The target is a bacterial NADH-dependent dehydrogenase, possibly a single domain of it.

Target sequence: MPVQDVVWDTIAANSSSDWFIHGYSDTEAVVFSIVVFPGTGEGVPYPEAHATLTQGESFQHVDGTQAYKIYIQNNAPFNSCDVHVLAIVESL

Starting nanobody, numbered sequentially along the chain: QVQLVESGGGLVQPGGSLRLSCAASGFGPGTFSRHSLGWFRQAPGQGLEAVAAISGFDGSTYYADSVKGRFTISRDNSKNTLYLQMNSLRAEDTAVYYCAATASINFYSPEDYKYWGQGTLVTVSS

Modelled complex:
């Protein structure tokens, strides 16, 4: 079961980001997962790693491949969050 | 707050060369090197066109067919800087050039990018 790194980013405290991830065939099943770490932050005791992944729309991209909209909310109120988004891909 | 600032544009004759730079700031430690970077351009009255890009994931590069062999994209992660070496310039290379950055594995198209510079004008004329 192939695992693909698709996003590596840092999301500011109490903020969100989104991405379109594309390039998949219509014969592939794709599931997204995240691994989160507290961002390095000066002056924040006990920083949190607390984020929500939401997979929204799927649609055909203009390049002819399947695309997925993903949303990540950093729920930590005072520190950034490092996010590593993985796609788990299985051929159907 | 991430900021990208282009420099190095100007007026040049056909056949000449320019080197564009894009200085990045506001990335957290070690995060610039993980971003894919791209150069895009827009001629007057035209849409935005991808010129060249370099992946933050594996360092692979992309060039539009119209610039292959003439332009070279490069980056210096220690200086948080992206470059575009433009050689053998032609009148059709006249445009505003934008640098851009994305944390996404997809880096070929403008919709893949989140951070954008304000642009630098390149004019190629006799």
């Amino acid at each position: 079961m192939p695992v693909q790194d698709v996003v590596w980013d840092t999301i500011a405290a109490n903020s969100s980001s989104d991405w379109f991830i594309h390039g998949y065939s219509d014969t592939e099943a794709v599931v997204f997962s995240i691994v989160v770490f507290p961002g390095t932050g000066e002056g924040v005791p006990y920083p949190e790693a607390h984020a929500t992944l939401t997979q929204g729309e799927s649609f055909q991209h203009v390049d002819g491949t399947q695309a997925y909209k993903i949303y990540i909310q950093n729920n930590a109120p005072f520190n950034s969050c490092d996010v590593h988004v993985l796609a788990i891909v299985e051929s159907l | 707050q991430v900021q990208l600032v282009e420099s190095g544009g100007g007026l040049v004759q056909p056949g000449g060369s320019l080197r564009l730079s894009c200085a990045a700031s506001g990335f957290g430690p070690g995060t610039f090197s993980r971003h894919s970077l791209g150069w895009f351009r827009q001629a007057p009255g035209q849409g935005l066109e991808a010129v060249a890009a370099i992946s933050g994931f594996d360092g692979s590069t992309y060039y539009a067919d119209s610039v292959k062999g003439r332009f070279t994209i490069s980056r210096d992660n220690s200086k948080n800087t992206l470059y575009l070496q433009m050689n053998s310039l032609r009148a059709e290379d006249t445009a505003v050039y934008y640098c851009a950055a994305t944390a996404s594995i997809n880096f070929y198209s403008p919709e893949d990018y989140k951070y954008w510079g304000q642009g630098t004008l390149v004019t190629v004329s006799s």

Every structure described here, like every gain, loss or neutral result, is a computational estimate rather than a measurement.

What happens when the starting binder receives R34K and S104R? Predicted binding is far weaker. Originally, Arg34 in CDR1 rests against target Trp8, and Ser104 in CDR3 grazes a hydrophobic patch including target Val6, Trp19 and Ile21. The variant cannot be placed reliably. A long, charged arginine may suit that patch badly, but either mutation could be responsible.

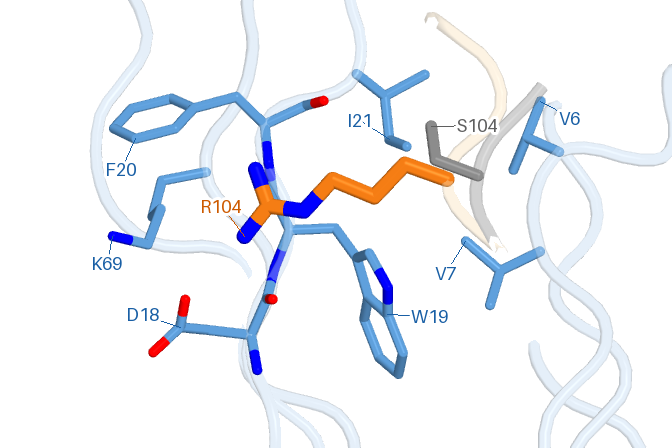
S104R overlaid on the earlier pose near target Val6, Trp19 and Ile21, with the old side chain gray, the new one orange and target residues blue. Throughout, dashed lines are the polar contacts of just the one model drawn; the text follows the consensus of the predictions, so the two can differ.

How does N106F in CDR3 fare? It brings a large predicted loss. Binder Asn106 lies against target His22 and hydrogen-bonds to its backbone. A phenylalanine ring cannot make that bond and needs more room, which may be why no dependable complex emerges.

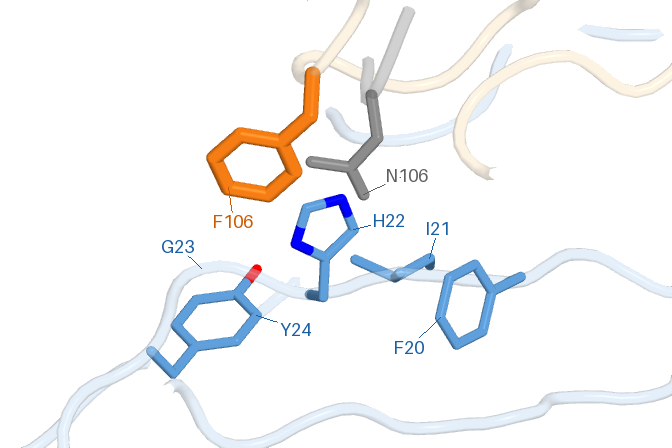
N106F beside target Ile21, His22 and Gly23.

What about S104K with N106L? This is a much poorer predicted binder, with no trustworthy placement. Leucine lacks the amide that bonds to target His22, and lysine brings charge to the hydrophobic patch. The trial cannot separate these possible costs.

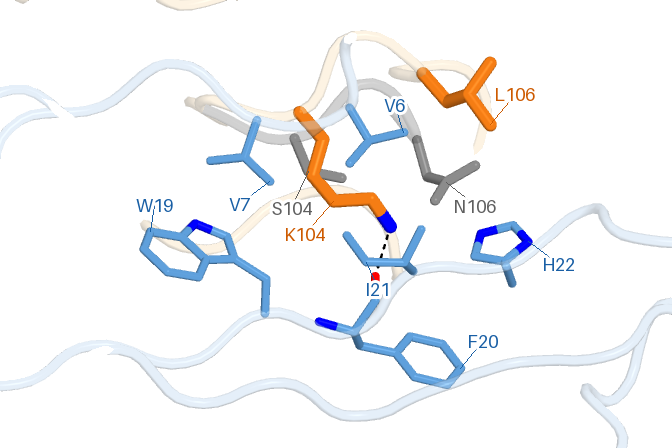
S104K and N106L near target Val6, Trp19 and His22.

How do T31M and A103G act together? Predicted affinity increases, and this variant becomes the parent sequence for subsequent trials. In CDR1, Thr31 only brushes target Thr10, whereas Met31 reaches target Trp8, Asp9 and Asp82. In CDR3, Gly103 gives up alanine's contact with target Asp9 but keeps the backbone hydrogen bond to Trp8. Methionine's added packing is a plausible cause, though neither mutation is tested alone.

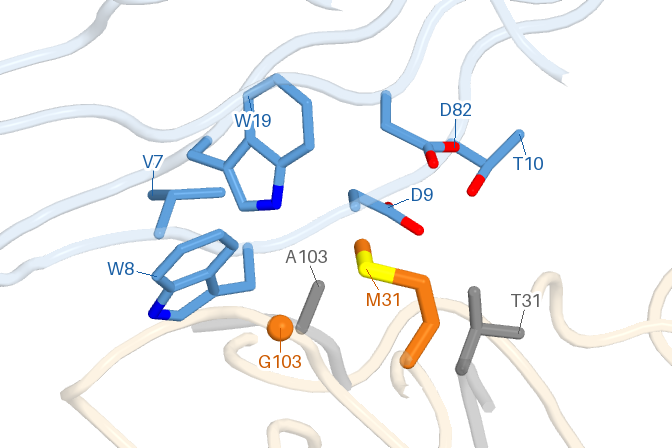
T31M and A103G with target Trp8, Asp9, Thr10 and Asp82.

What does S104T do? Predicted binding is about the same, so serine stays. Binder Ser104 now sits against target Trp19, and threonine touches both Trp19 and Ile21. There seems to be room for an extra methyl group, but little reward for it.

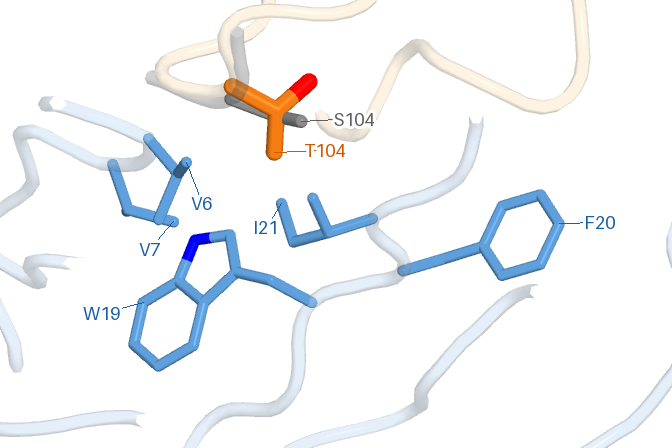
S104T beside target Trp19 and Ile21.

What follows from pairing R34M with S104L? Predicted affinity decreases sharply. In the parent sequence these positions meet target Trp8 and Trp19 respectively, while the variant finds no convincing arrangement. Leucine may be too bulky even for hydrophobic surroundings, though R34M could share the blame.

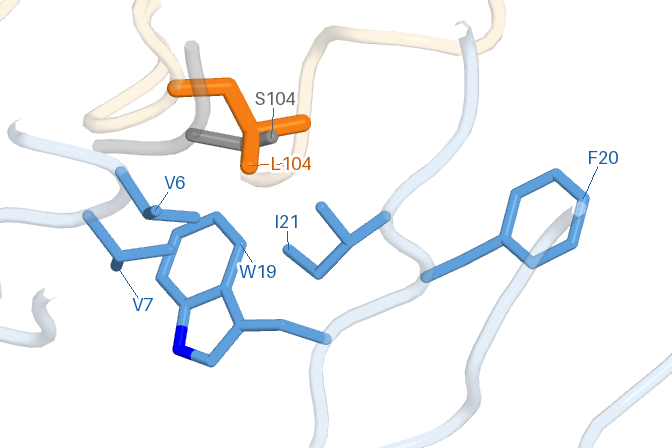
S104L among target Val6, Val7, Trp19 and Ile21.

How does R34Y compare? It is inferior by the score. Tyrosine contacts target Trp8 as arginine does, binder His35 joins it there, and the backbone of binder Gly28 bonds to target Thr10. These contacts do not explain the loss, although arginine's positive charge may suit the tryptophan ring.

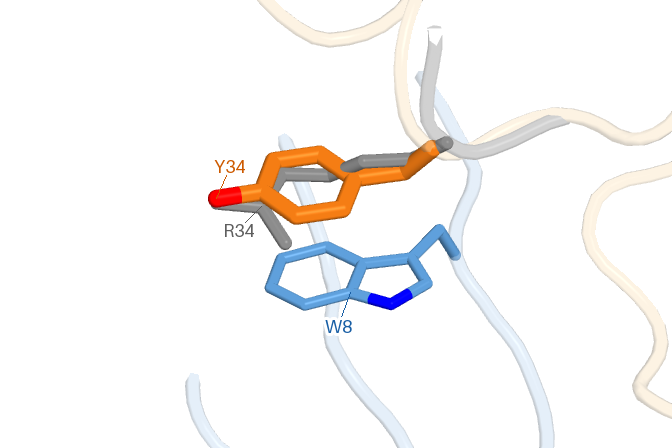
R34Y next to target Trp8.

What is the effect of S109Y in CDR3? It gives a predicted gain and joins the parent sequence. Ser109 has no lasting contact with the target, but Tyr109 lies against target His22, His61 and Asp63. The large ring probably covers surface that serine is too short to reach.

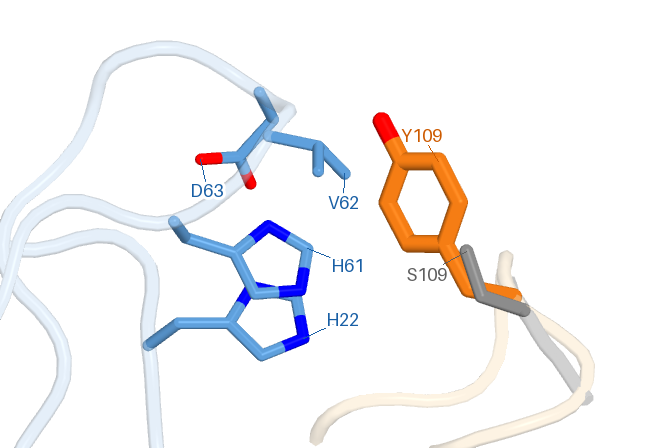
S109Y with target His22, His61 and Asp63.

What does R34M do alone? Predicted binding is weaker. Methionine still touches target Trp8. Polar contacts appear elsewhere, while binder Phe57 in CDR2 loses target Val6 and binder Ser104 loses target Trp19. As with tyrosine, the missing charge may matter. The loss is milder than with S104L included, suggesting a cost from leucine, although the parent sequences differ.

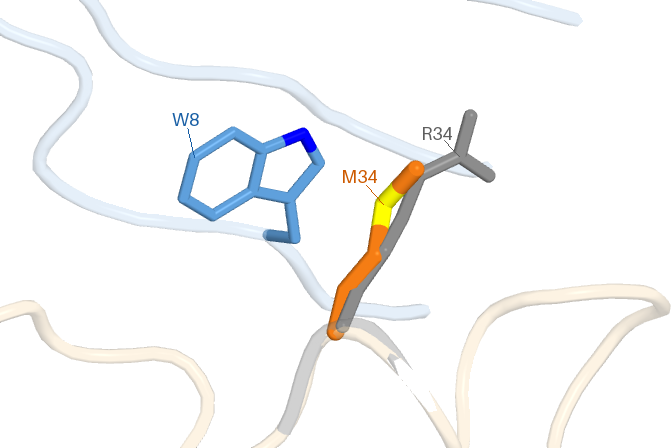
R34M next to target Trp8.

How does the binder respond to T102W and S104E in CDR3? The predicted loss is large, and the binding geometry becomes uncertain. In the parent sequence, Thr102 skims target Trp19 and Ser104 rests on it. Added bulk, a buried negative charge or both could disturb this spot.

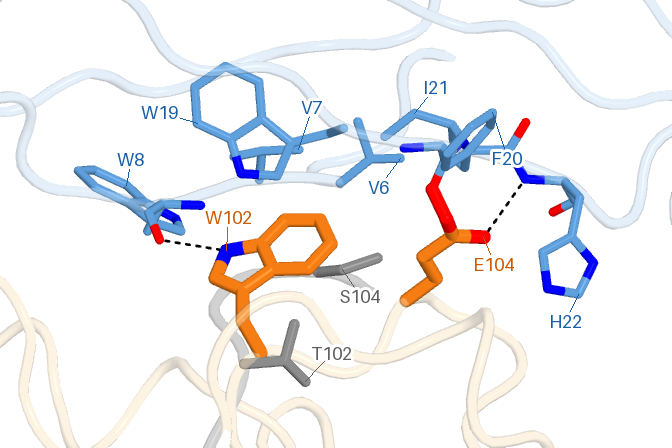
T102W and S104E near target Trp8, Trp19 and Ile21.

What comes of D112Q in CDR3? Predicted affinity is essentially unchanged, and aspartate is retained. Asp112 hydrogen-bonds to target His22, while glutamine instead touches target Phe20 and bonds to its backbone. Binder Asn106 also gains target Ile21 as binder Tyr109 loses target Asp63, so the exchanges appear to balance.

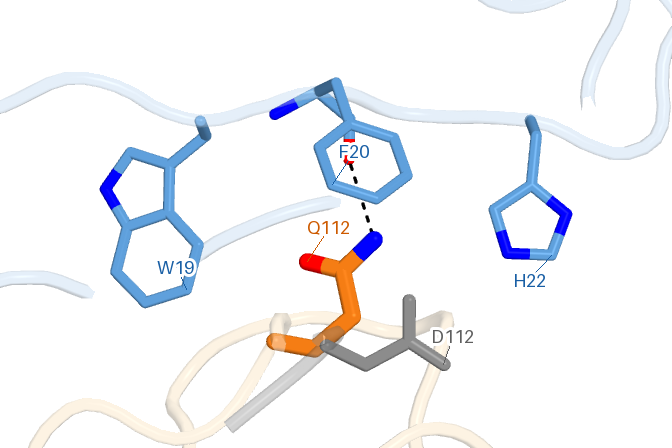
D112Q beside target Phe20 and His22.

What results from M31L with I105N? The pair makes a poorer predicted binder. Leu31 only grazes target Trp8 and Asp82, where methionine fits closely. In CDR3, Asn105 keeps isoleucine's backbone bond and contact with target Val6 but loses target Gln4. Reduced packing at either position could account for the result.

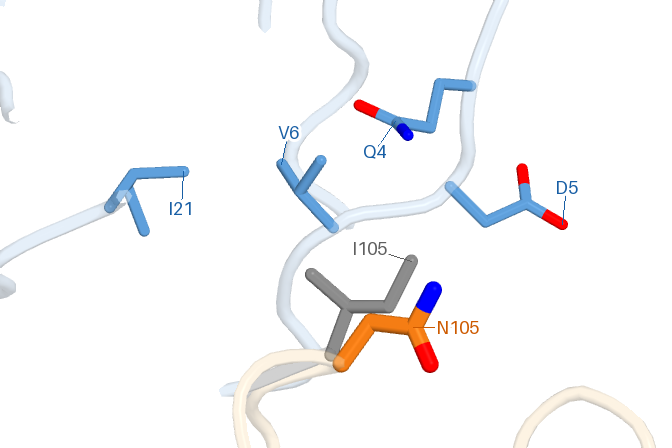
I105N with target Gln4, Asp5 and Val6.

How does D112F turn out? Predicted binding is much weaker. The ring settles against target Phe20 and His22, but the hydrogen bond to His22 disappears. Since glutamine bonds to the target and is tolerated, binder position 112 seems to need a polar group more than extra hydrophobic surface.

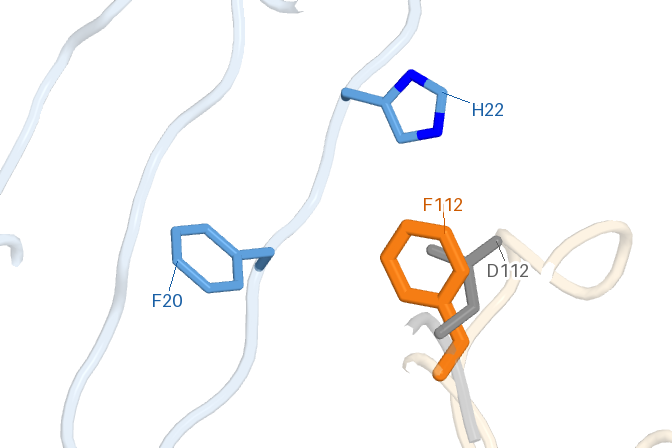
D112F beside target Phe20 and His22.

Where does M31Y leave the design? Predicted affinity decreases. Tyrosine keeps target Asp82 but trades Trp8 for Asp9. Despite new hydrogen bonds elsewhere, binder Phe57 loses target Asp5 and Val6, and binder Ser104 loses target Trp19. The rigid ring may shift the binder in a way that flexible methionine does not.

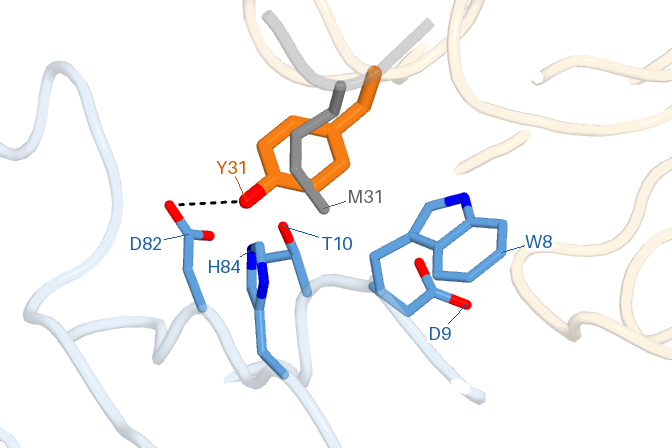
M31Y near target Trp8, Asp9 and Asp82.

What about N106L by itself? It is far inferior by the score, with no reliably modelled complex. Leucine is close to asparagine in size, which points to the lost bond with the backbone of target His22. This mutation could be enough to explain the earlier result with S104K.

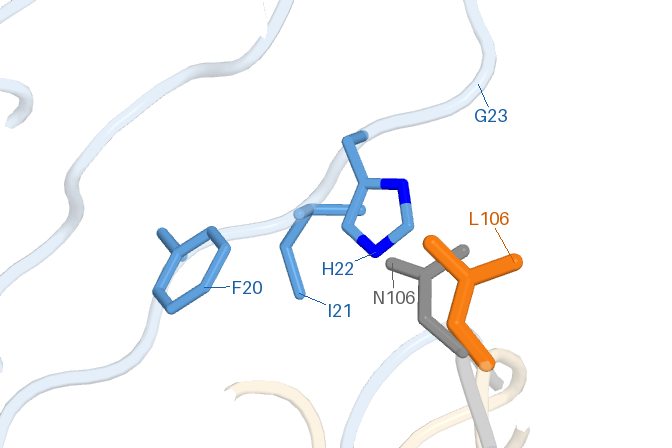
N106L beside target Ile21, His22 and Gly23.

What happens when M31T and G103A restore the starting residues? The result is a predicted loss. Ala103 regains target Asp9, but Thr31 gives up target Trp8 and Asp82 for a glancing touch on Thr10, and binder Ser104 leaves target Trp19. The Met31 and Gly103 pair thus remains favored with Tyr109 present.

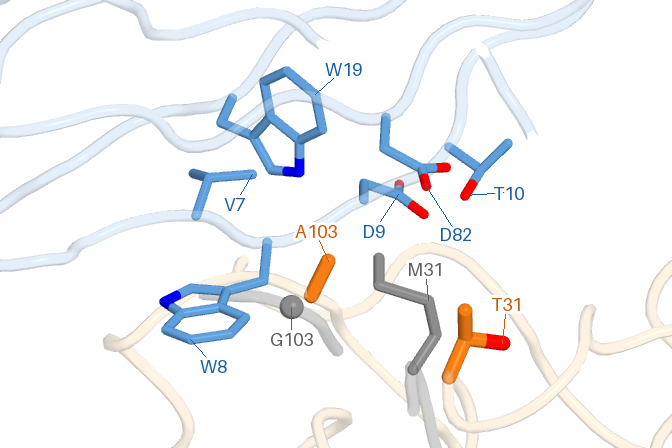
M31T and G103A with target Trp8, Asp9, Thr10 and Asp82.

How do M31G and N106S fare together? Predicted affinity decreases steeply. Gly31 has no side chain to reach target Trp8 or Asp82, while Ser106 preserves both the contact and the hydrogen bond with target His22. New contacts elsewhere do not compensate. Losing methionine is the more visible cost, but serine may also contribute.

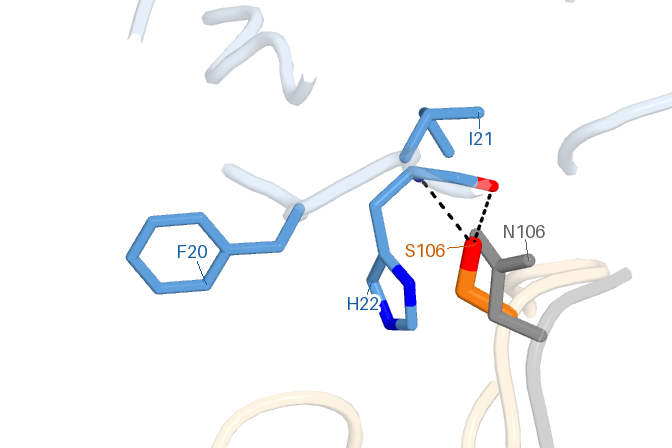
N106S beside target Phe20, Ile21 and His22.

What does G28R in CDR1 do? Predicted binding is stronger, and the mutation is kept. Gly28 makes no consistent contact, whereas arginine lies along target Thr10 and Gly39, bonds to the backbone of Thr40, and forms salt bridges with Glu42 and Asp82. Binder His35 and Tyr115 gain hydrogen bonds to target Asp9, though binder Ser104 loses target Trp19. A long, positive side chain appears to complement this acidic region.

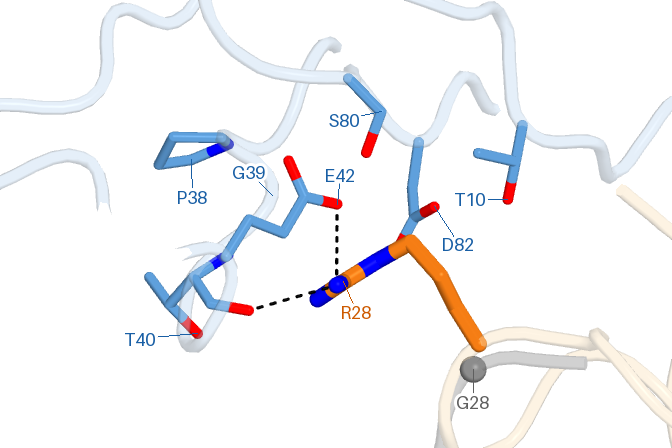
G28R among target Thr10, Gly39, Thr40, Glu42 and Asp82.

The best design in the series carries G28R, T31M, A103G and S109Y, and is a far better predicted binder than the start: QVQLVESGGGLVQPGGSLRLSCAASGFRPGMFSRHSLGWFRQAPGQGLEAVAAISGFDGSTYYADSVKGRFTISRDNSKNTLYLQMNSLRAEDTAVYYCAATGSINFYYPEDYKYWGQGTLVTVSS

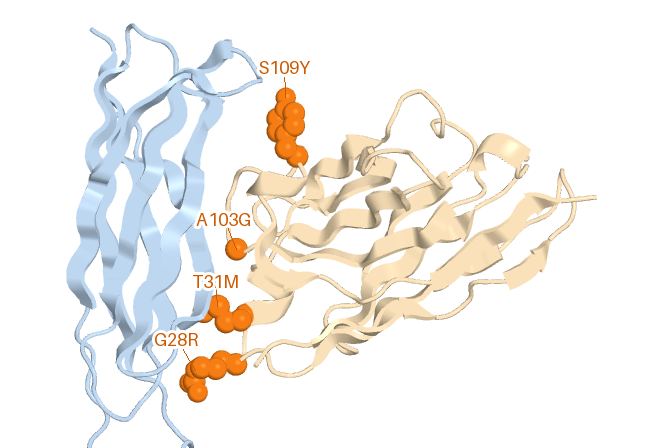
The final complex, with the target pale blue, the binder pale orange and side chains that differ from the start as orange spheres.

So what does this target want from a binder? In CDR1, the predictions favor positive Arg28 by target Glu42 and Asp82, with flexible Met31 and charged Arg34 against target Trp8. In CDR2, aromatic Phe57 covers the target strand from Asp5 to Trp8, although no substitute is tested. In CDR3, Gly103 and Ile105 hold that strand through backbone hydrogen bonds. Around target His22, the favored binder residues are hydrogen-bonding Asn106, aromatic Tyr109 and a polar aspartate or glutamine at 112.

The predictions disfavor hydrophobic replacements at binder positions 106 and 112, tyrosine or methionine at 34, and tyrosine at 31. Position 104 is safest as serine or threonine, since every larger residue tried there accompanies a large predicted loss, though always alongside another mutation.